# Shaping an antibody against a RelE/ParE family toxin

The target is a type II toxin-antitoxin system RelE/ParE family toxin: MQQRDWLPISILFSDEFRKCLKHLVKKNSKIKADVQPIIDELQTGHFTGDRIPDVGHQVYKVRIKNSSSEKGKRSGYRLIYYVKDFQTVILLTLYSKSDQPDISTAQIKQIIRENEG

The starting binder is an antibody Fv: VH: EVQLQQSGAELVRAGSSVKMSCKASGYTFTNFNMNWVKQRPGQGLEWIGYIVPLSGSTKYNEKFKGKTTLTVDKSSSTAYMQLRSLTSEDSAVYFCARGRRRFPSIGLAYWGQGTTLTVSS VL: DISMTQGTSSLSARLGDRVTISCRASQDISNFLNWYQQKPDGTVSLLIYYASKLQSGVPSRFSGSGSGTDYSLTISTLEQEDIATYFCQQSFGGTFTFGGGTKLEIK

Predicted starting complex, target first:
């Protein structure tokens, strides 16, 4: 039996992610449900999304569907996460594409520094 | 005991397709990704991609996108790899391999015996 | 794209020797580096994961070290069964890249 081999992947939230989630809930009451599929996919062992190079860490950006948009807006949310070590994924930040078109590597590095320090 | 039993050697014509299998036992098949690795004669190892049996999600080495399709049959605990539009460059030994843990970045701990593919002109 | 370079493609040593095999990544891979052994019969085994962690069942004469871009596999006391080809592999970049391999022979 391989019980130790299937221990859960640790998914943790940065302070910035918690703050962003709290803010976005006001605009989209279903944002937690929209994020959950990404958490589930990460817990299955699949690092979904696009790699962001040149951060010095294994960082990904993933698109999240906005379930509250009935008008077919072309933008949803973006979730940024990084693989901290061989067991741990940290959710770094979450933003609406309509509020912010992109995120810089400098911003990502800052969030990582604040989460670690 | 974790075991990965691969299908037998294949001799196929250039331009055709082949589908090889990897039957898993000794663990819960849906709890771990299945990886595939290519090795040409006298050469090193090349990672092809993995499939998540629970969801069917895949991740491919860019070199193998369009060439390779990974699938699973959960009811038989079997992973499959299909190679299409075969050329002599596809002649190799192909391994299936399971990660040490569910976390995909920490090494391939269990390997099948390999399937030899020979592509004839 | 992260390339992996093993500086020596072939290495000869005597039984009982201390052997070190090197591996260099084209960028910092933060210890997401694994080592594999392929026996002459084609059998592949994981030796070391996450740069320095010993896989279960692997003899303690094997060890891994390094960080950043430079990593090493060490066999403290070479034995006959260690005749094999050794591969490093990065697992940092979202896809996995193997080094070219180092074939170890006993002289």
């Amino acid at each position: 039996m391989q019980q130790r081999d299937w221990l859960p992947i640790s998914i943790l939230f940065s302070d910035e992610f918690r703050k962003c989630l709290k803010h976005l809930v006001k605009k989209n009451s279903k944002i937690k449900a929209d994020v959950q599929p990404i958490i589930d996919e990460l817990q299955t062992g699949h690092f979904t999304g696009d790699r962001i190079p040149d951060v010095g860490h294994q960082v990904y950006k993933v698109r999240i569907k906005n379930s509250s948009s009935e008008k077919g807006k072309r933008s949803g949310y973006r979730l940024i996460y990084y693989v901290k070590d061989f067991q741990t994924v940290i959710l770094l930040t979450l933003y609406s594409k309509s509020d912010q078109p992109d995120i810089s590597t400098a911003q990502i590095k800052q969030i990582i520094r604040e989460n670690e320090g | 005991e974790v075991q990965l039993q691969q299908s037998g050697a294949e001799l196929v014509r250039a331009g055709s397709s082949v589908k090889m299998s990897c039957k898993a036992s000794g663990y819960t098949f849906t709890n771990f990704n299945m990886n595939w690795v290519k090795q040409r004669p006298g050469q090193g190892l090349e990672w092809i991609g993995y499939i998540v049996p629970l969801s069917g999600s895949t991740k491919y080495n860019e070199k193998f996108k369009g060439k390779t399709t990974l699938t699973v049959d959960k009811s038989s605990s079997t992973a499959y790899m299909q190679l299409r539009s075969l050329t002599s460059e596809d002649s190799a030994v192909y391994f299936c391999a399971r990660g040490r843990r569910r976390f995909p970045s920490i090494g391939l701990a269990y390997w099948g015996q390999g399937t030899t593919l020979t592509v004839s002109s | 794209d992260i390339s992996m370079t093993q500086g020596t493609s072939s290495l000869s040593a005597r039984l009982g020797d201390r052997v070190t095999i090197s591996c260099r990544a084209s960028q910092d891979i933060s210890n997401f580096l694994n080592w594999y052994q392929q026996k002459p019969d084609g059998t592949v085994s994981l030796l070391i994961y996450y740069a320095s962690k010993l896989q279960s069942g692997v003899p303690s004469r094997f060890s891994g070290s390094g960080s950043g871009t430079d990593y090493s596999l060490t066999i403290s006391t070479l034995e006959q069964e260690d005749i094999a080809t050794y591969f490093c592999q990065q697992s940092f970049g979202g896809t996995f890249t193997f080094g070219g391999g180092t074939k170890l022979e006993i002289k």

Binder residues are labelled HC (heavy chain) or LC (light chain) and numbered sequentially along each chain; unlabelled residues are the target's. The site combines nonpolar side chains (I9, F47, V83, F86), the stretch from Q43 to H46, the acidic D5, and a more polar region around R51, Q58 and Y60. All structures and binding effects here are computed, not measured.

## 1. HC P104Q

HC P104, in CDR-H3, rests against G45 and F47. What happens when a flexible, polar glutamine replaces it?

Result: Computed binding goes down sharply, and the starting design remains the current lead. No reliable pose emerges, but proline probably both shapes the loop and offers F47 a compact nonpolar surface.

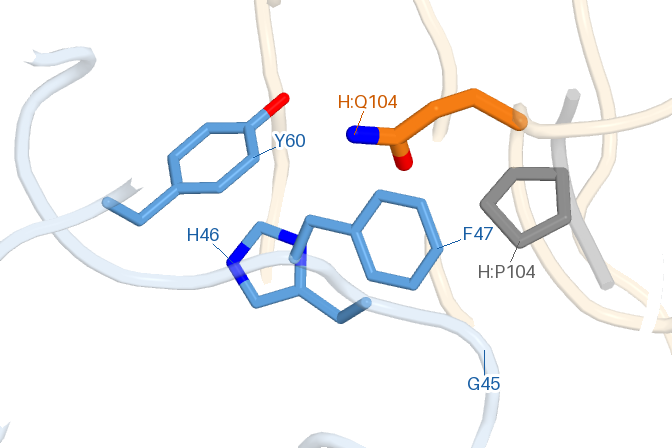
HC P104Q laid onto the earlier pose near G45, H46 and F47, with the old side chain gray, the new one orange and target residues blue. Throughout, dashed lines are the polar contacts of just the one model drawn; a bond that most other predictions lack is treated as absent in the text.

## 2. HC I106F

HC I106, in the same loop, lies against F86. How does an aromatic ring fare here?

Result: The variant comes out behind in the prediction. Its placement is uncertain; perhaps the ring cannot fit where the smaller, branched isoleucine does.

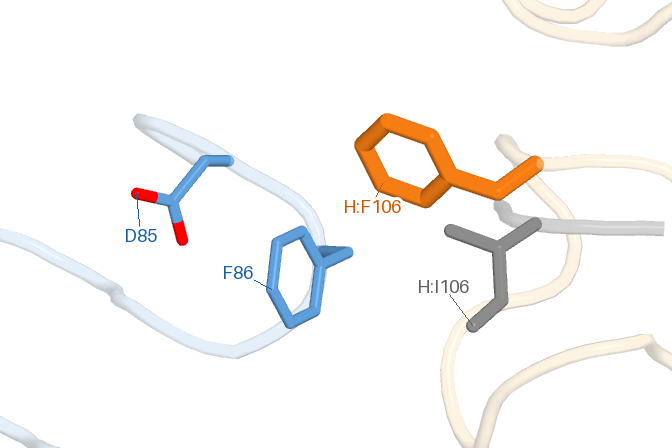
HC I106F beside D85 and F86.

## 3. HC P104F

What if HC P104, next to G45 and F47, becomes a large, nonpolar phenylalanine?

Result: The substitution is predicted to weaken binding greatly, leaving no dependable structure. Nonpolar character alone apparently cannot replace proline's shape.

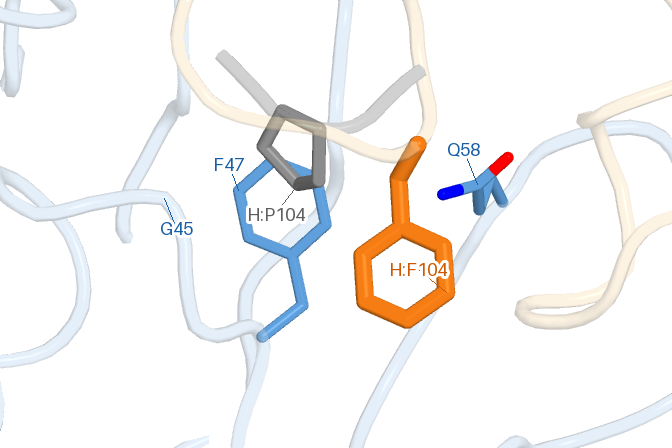
HC P104F with G45, F47 and Q58.

## 4. HC S105G

HC S105, in CDR-H3, only grazes F47 and Q58. What does removing its side chain do?

Result: Computed binding goes up, making this the current lead. Glycine has no lasting target contact, but LC F32 gains packing against F86. Extra backbone freedom may let the neighbouring loops settle better.

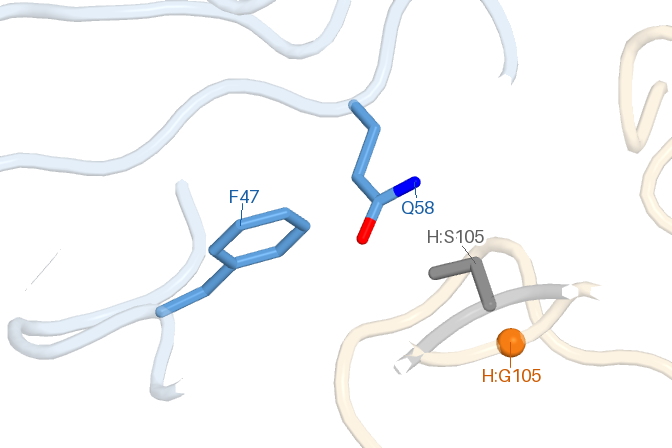
HC S105G near F47 and Q58.

## 5. HC V52I, HC F103Y and LC F92Y

HC V52 (CDR-H2) touches H46, while HC F103 (CDR-H3) nestles among I9, F47, V83 and D85 through T88. LC F92 (CDR-L3) meets R51, H57 and Q58. What follows when each grows slightly?

Result: The variant falls far behind in the prediction, without a trustworthy pose. A hydroxyl may be costly in the largely nonpolar surroundings of HC F103, though no substitution is isolated.

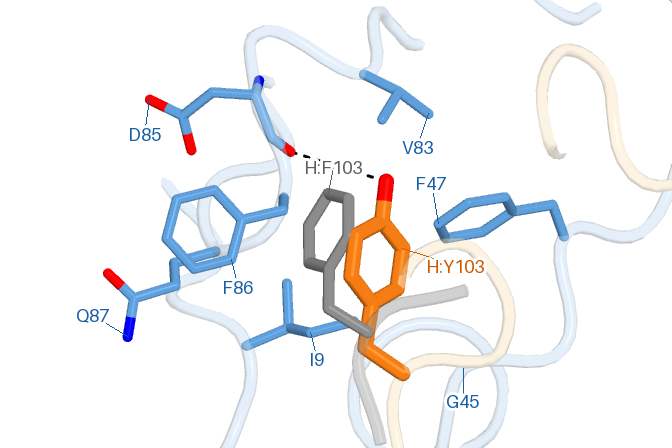
HC F103Y among I9, F47, V83 and F86.

## 6. HC N33R

HC N33, in CDR-H1, hydrogen-bonds to the backbone of G45. How does arginine, a longer, charged donor, compare?

Result: Computed binding drops steeply. The new contacts are unresolved, but arginine may be too long for a spot so near the target's backbone.

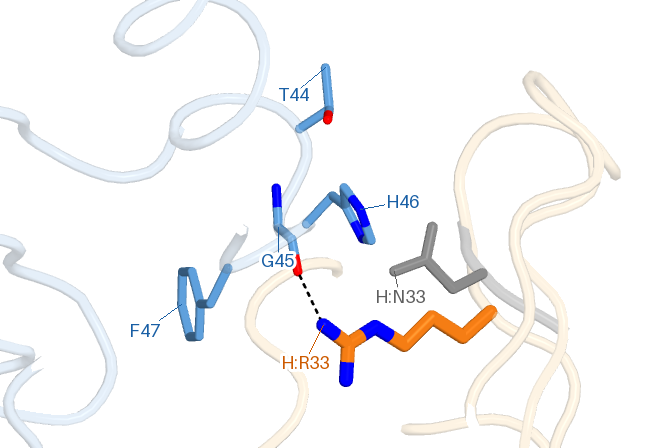
HC N33R beside T44, G45 and H46.

## 7. LC F32D

LC F32, in CDR-L1, leans on D85 and F86. What does aspartate do in its place?

Result: A large loss of binding is predicted, and the binder cannot be placed reliably. Aspartate probably gives up ring packing on F86 and may repel D85.

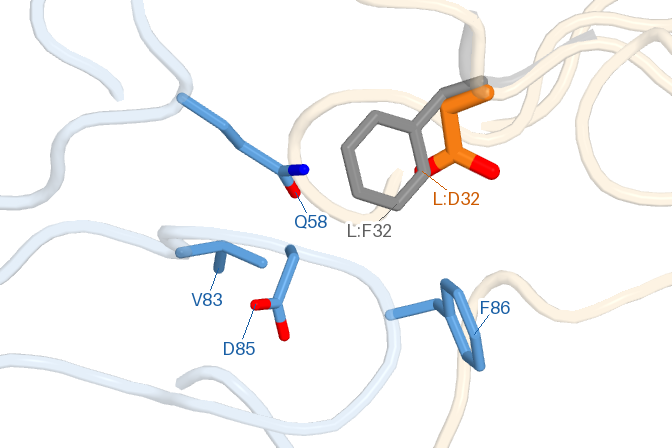
LC F32D laid onto the earlier pose near V83, D85 and F86.

## 8. HC Y110F

HC Y110, at the end of CDR-H3, hydrogen-bonds to Q2. Does its hydroxyl matter?

Result: Computed binding is about the same, and the current lead keeps tyrosine. Phenylalanine makes no consistent target contact, suggesting that the bond contributes little.

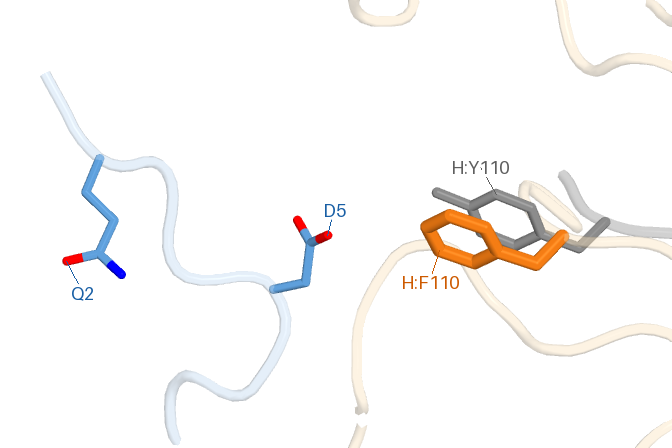
HC Y110F with Q2 and D5.

## 9. HC F103G

HC F103 contacts I9, F47, V83 and D85 through T88. What comes of trading its ring for glycine's flexibility?

Result: The trade is predicted to weaken binding severely. No convincing pose remains, plausibly because the ring anchors the loop in this nonpolar cluster.

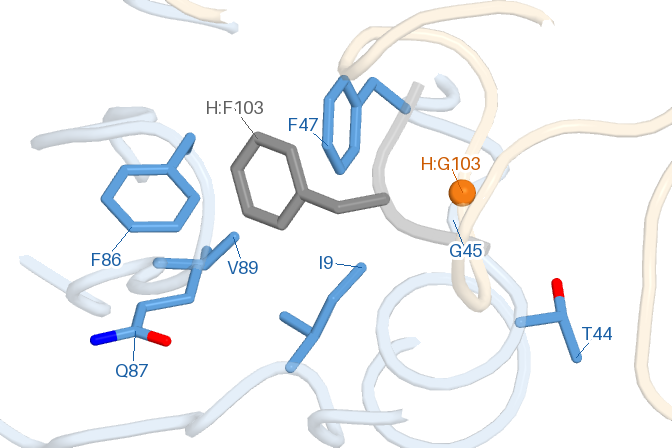
HC F103G among I9, F47, F86 and Q87.

## 10. HC P104T

How does a small, branched threonine compare with HC P104 against G45 and F47?

Result: It comes out behind in the prediction, though less so than glutamine or phenylalanine. Threonine only brushes G45, and the hydrogen bond from HC N33 moves from the backbone of G45 to that of T44. HC K59 and HC R102 lose their bonds to the backbones of F47 and D5, respectively. Proline therefore seems to help position the wider interface.

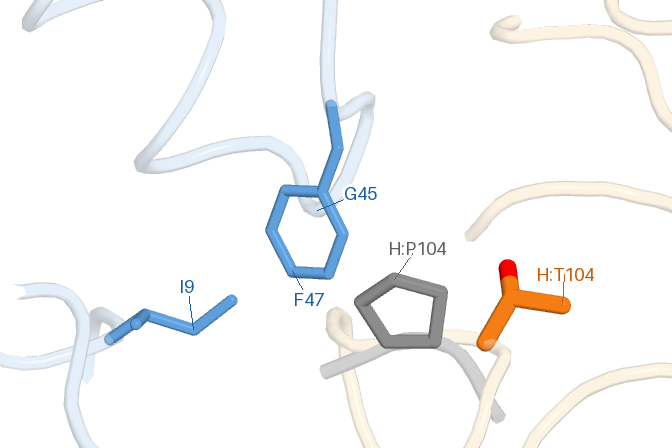
HC P104T near I9, G45 and F47.

## 11. HC R100K, LC S30Y and LC F32T

HC R100 (CDR-H3) skims D5, LC S30 (CDR-L1) skims G56, and LC F32 lies against D85 and F86. What if the first keeps its charge, the second gains a ring and the third loses one?

Result: Computed binding goes far down, with no clear docking arrangement. Losing the ring beside F86 would echo round 7, but the other substitutions may contribute.

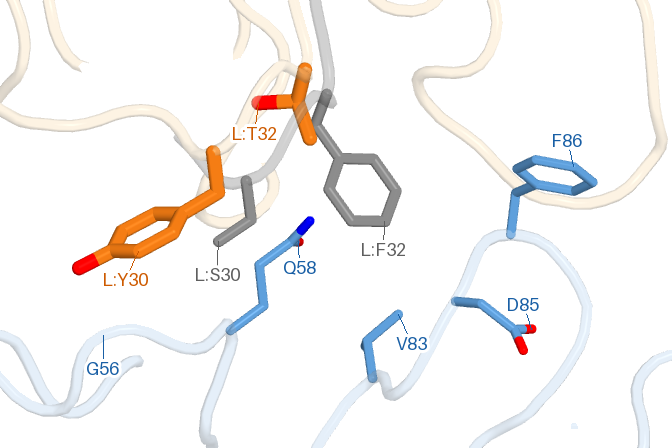
LC F32T and LC S30Y with G56, D85 and F86.

## 12. HC S55R, HC R98S and HC R102F

HC S55 (CDR-H2) just reaches E41. In CDR-H3, HC R98 forms a salt bridge with D5, while HC R102 touches T44 and hydrogen-bonds to the backbones of D5 and Q43. What does redistributing the arginines do?

Result: The prediction puts this variant far behind and leaves its contacts undetermined. Removing the salt bridge is one plausible cause, inseparable here from the other changes.

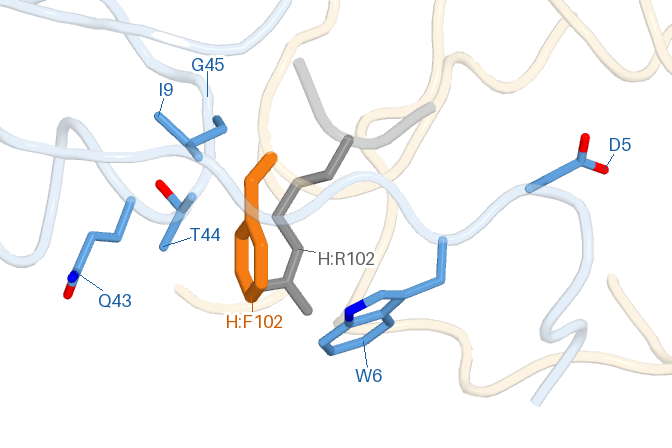
HC R102F near D5, W6, Q43 and T44.

## 13. LC F92S, LC G93Y and LC G94V

LC F92 contacts R51, H57 and Q58, and its backbone bonds to Q58. LC G93 lightly touches R51 and Y60, as LC G94 does Q58 and Y60. What happens when bulk shifts along CDR-L3?

Result: Binding is predicted to weaken markedly, and no firm pose is found. The lost phenylalanine or a loop strained without its glycines could be responsible.

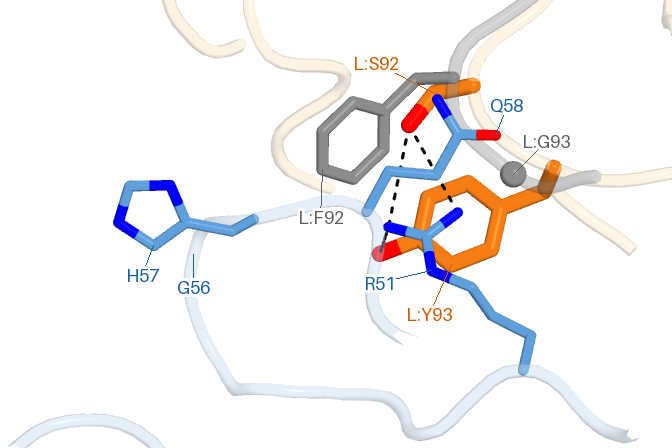
LC F92S and LC G93Y beside R51, H57 and Q58.

## 14. LC G93W

LC G93 makes only glancing contact with R51 and Y60. What if it alone becomes tryptophan?

Result: This is predicted to strengthen binding and joins the current lead. Tryptophan lies against R51, Q58 and Y60, and its backbone hydrogen-bonds to Y60. Its broad ring probably suits the flat faces of arginine and tyrosine, outweighing two lost contacts: LC F92 with R51, and HC N33 with the backbone of G45. Bulk at this position alone thus seems unlikely to explain round 13.

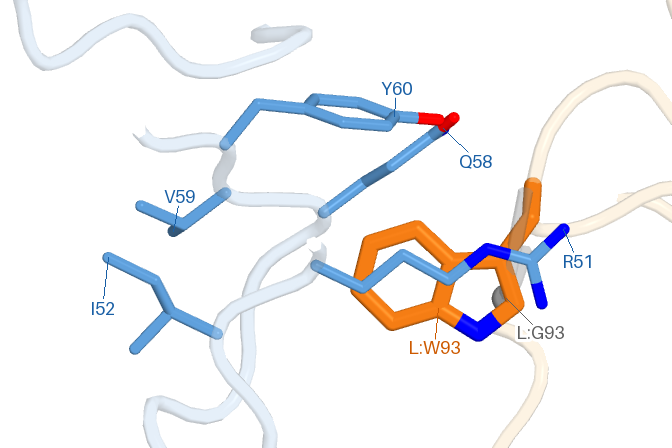
LC G93W with R51, Q58 and Y60.

## 15. HC P104E

HC P104 still sits against G45 and F47. How does a negatively charged glutamate fare?

Result: Computed binding falls a long way, with no reliable structure to inspect. Since neutral replacements also lose ground, the missing proline is a likelier explanation than charge alone.

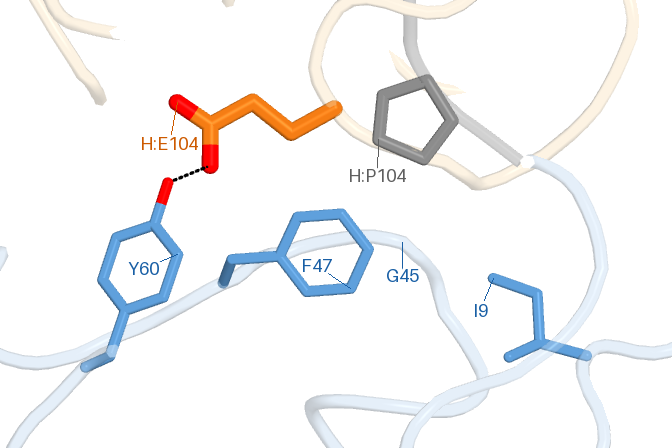
HC P104E near G45, F47 and Y60.

## 16. HC P104G, LC F32K and LC F92W

HC P104 meets G45 and F47, LC F32 meets F86, and LC F92 touches and hydrogen-bonds to Q58. What comes of adding flexibility, positive charge and a larger ring, respectively?

Result: The combination comes out far behind in the prediction, its pose unsettled. Earlier rounds cast suspicion on the first two substitutions; LC F92W cannot be judged separately.

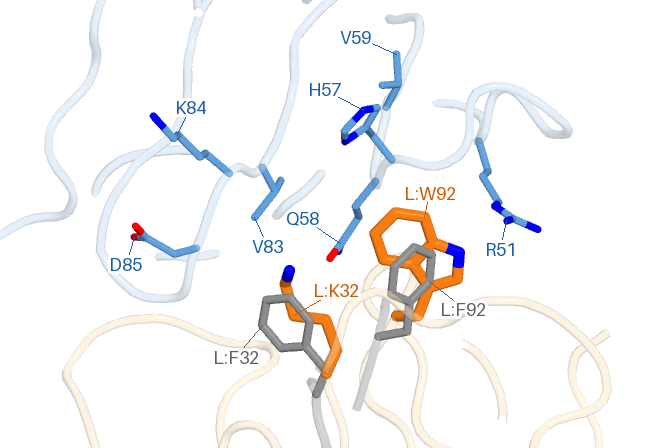
LC F92W and LC F32K with H57, Q58, V83 and D85.

## 17. HC F32L, LC S30A and LC F32W

HC F32 (CDR-H1) rests on D5 and W6, LC S30 has no persistent contact, and LC F32 touches F86. What if the first two shrink while the third grows?

Result: Computed binding goes up, and all three substitutions are kept. LC W32 spans V83, D85 and F86, HC L32 touches D5, and LC A30 still has no regular partner. HC N31 gains contact with W6, HC N33 bonds to the backbone of T44, and HC R101 forms a salt bridge with D5. Broader aromatic packing and the added charge pair may both help, but no single substitution can take the credit.

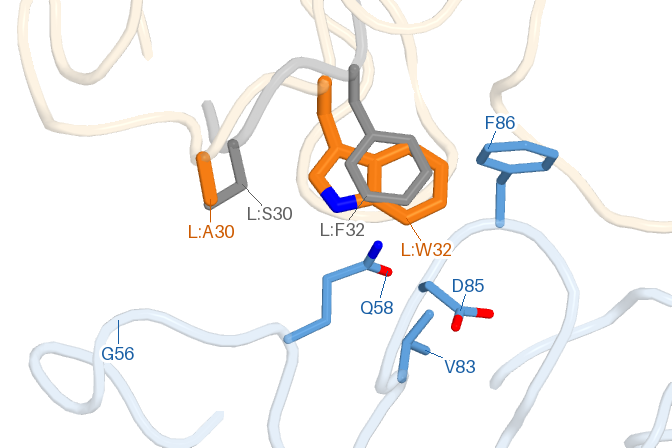
LC F32W and LC S30A near G56, V83, D85 and F86.

## What this target wants from a binder

The best design carries HC F32L, HC S105G, LC S30A, LC F32W and LC G93W, and comes out far ahead of the start in the prediction, with a confidently modelled interface.

Its sequence is: VH: EVQLQQSGAELVRAGSSVKMSCKASGYTFTNLNMNWVKQRPGQGLEWIGYIVPLSGSTKYNEKFKGKTTLTVDKSSSTAYMQLRSLTSEDSAVYFCARGRRRFPGIGLAYWGQGTTLTVSS VL: DISMTQGTSSLSARLGDRVTISCRASQDIANWLNWYQQKPDGTVSLLIYYASKLQSGVPSRFSGSGSGTDYSLTISTLEQEDIATYFCQQSFWGTFTFGGGTKLEIK

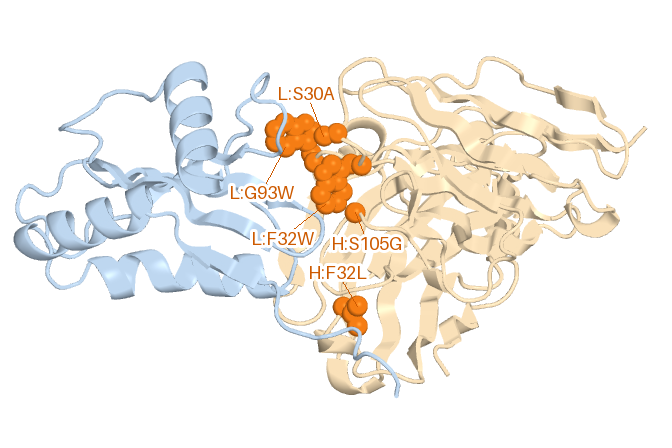
The final complex, with the target pale blue, the binder pale orange and side chains that differ from the start as orange spheres.

The predictions favor a closely fitted CDR-H3: HC F103 among I9, F47, V83 and F86, HC P104 against G45 and F47, a flexible HC G105, and a branched HC I106 beside F86. They also favor broad aromatic side chains nearby, with LC W93 across R51, Q58 and Y60, and LC W32, tested only in combination, against V83, D85 and F86.

Polar contacts complete the modelled interface. HC R98 and HC R101 pair with D5, HC Y50 bonds to H46, the short HC N33 reaches the target's backbone, and the backbone of LC F92 bonds to Q58.

The predictions argue against replacing HC P104, stripping the ring from HC F103, or introducing phenylalanine at HC I106, arginine at HC N33 or aspartate beside D85. They favor keeping the central packing intact while adjusting the lightly engaged positions next to it.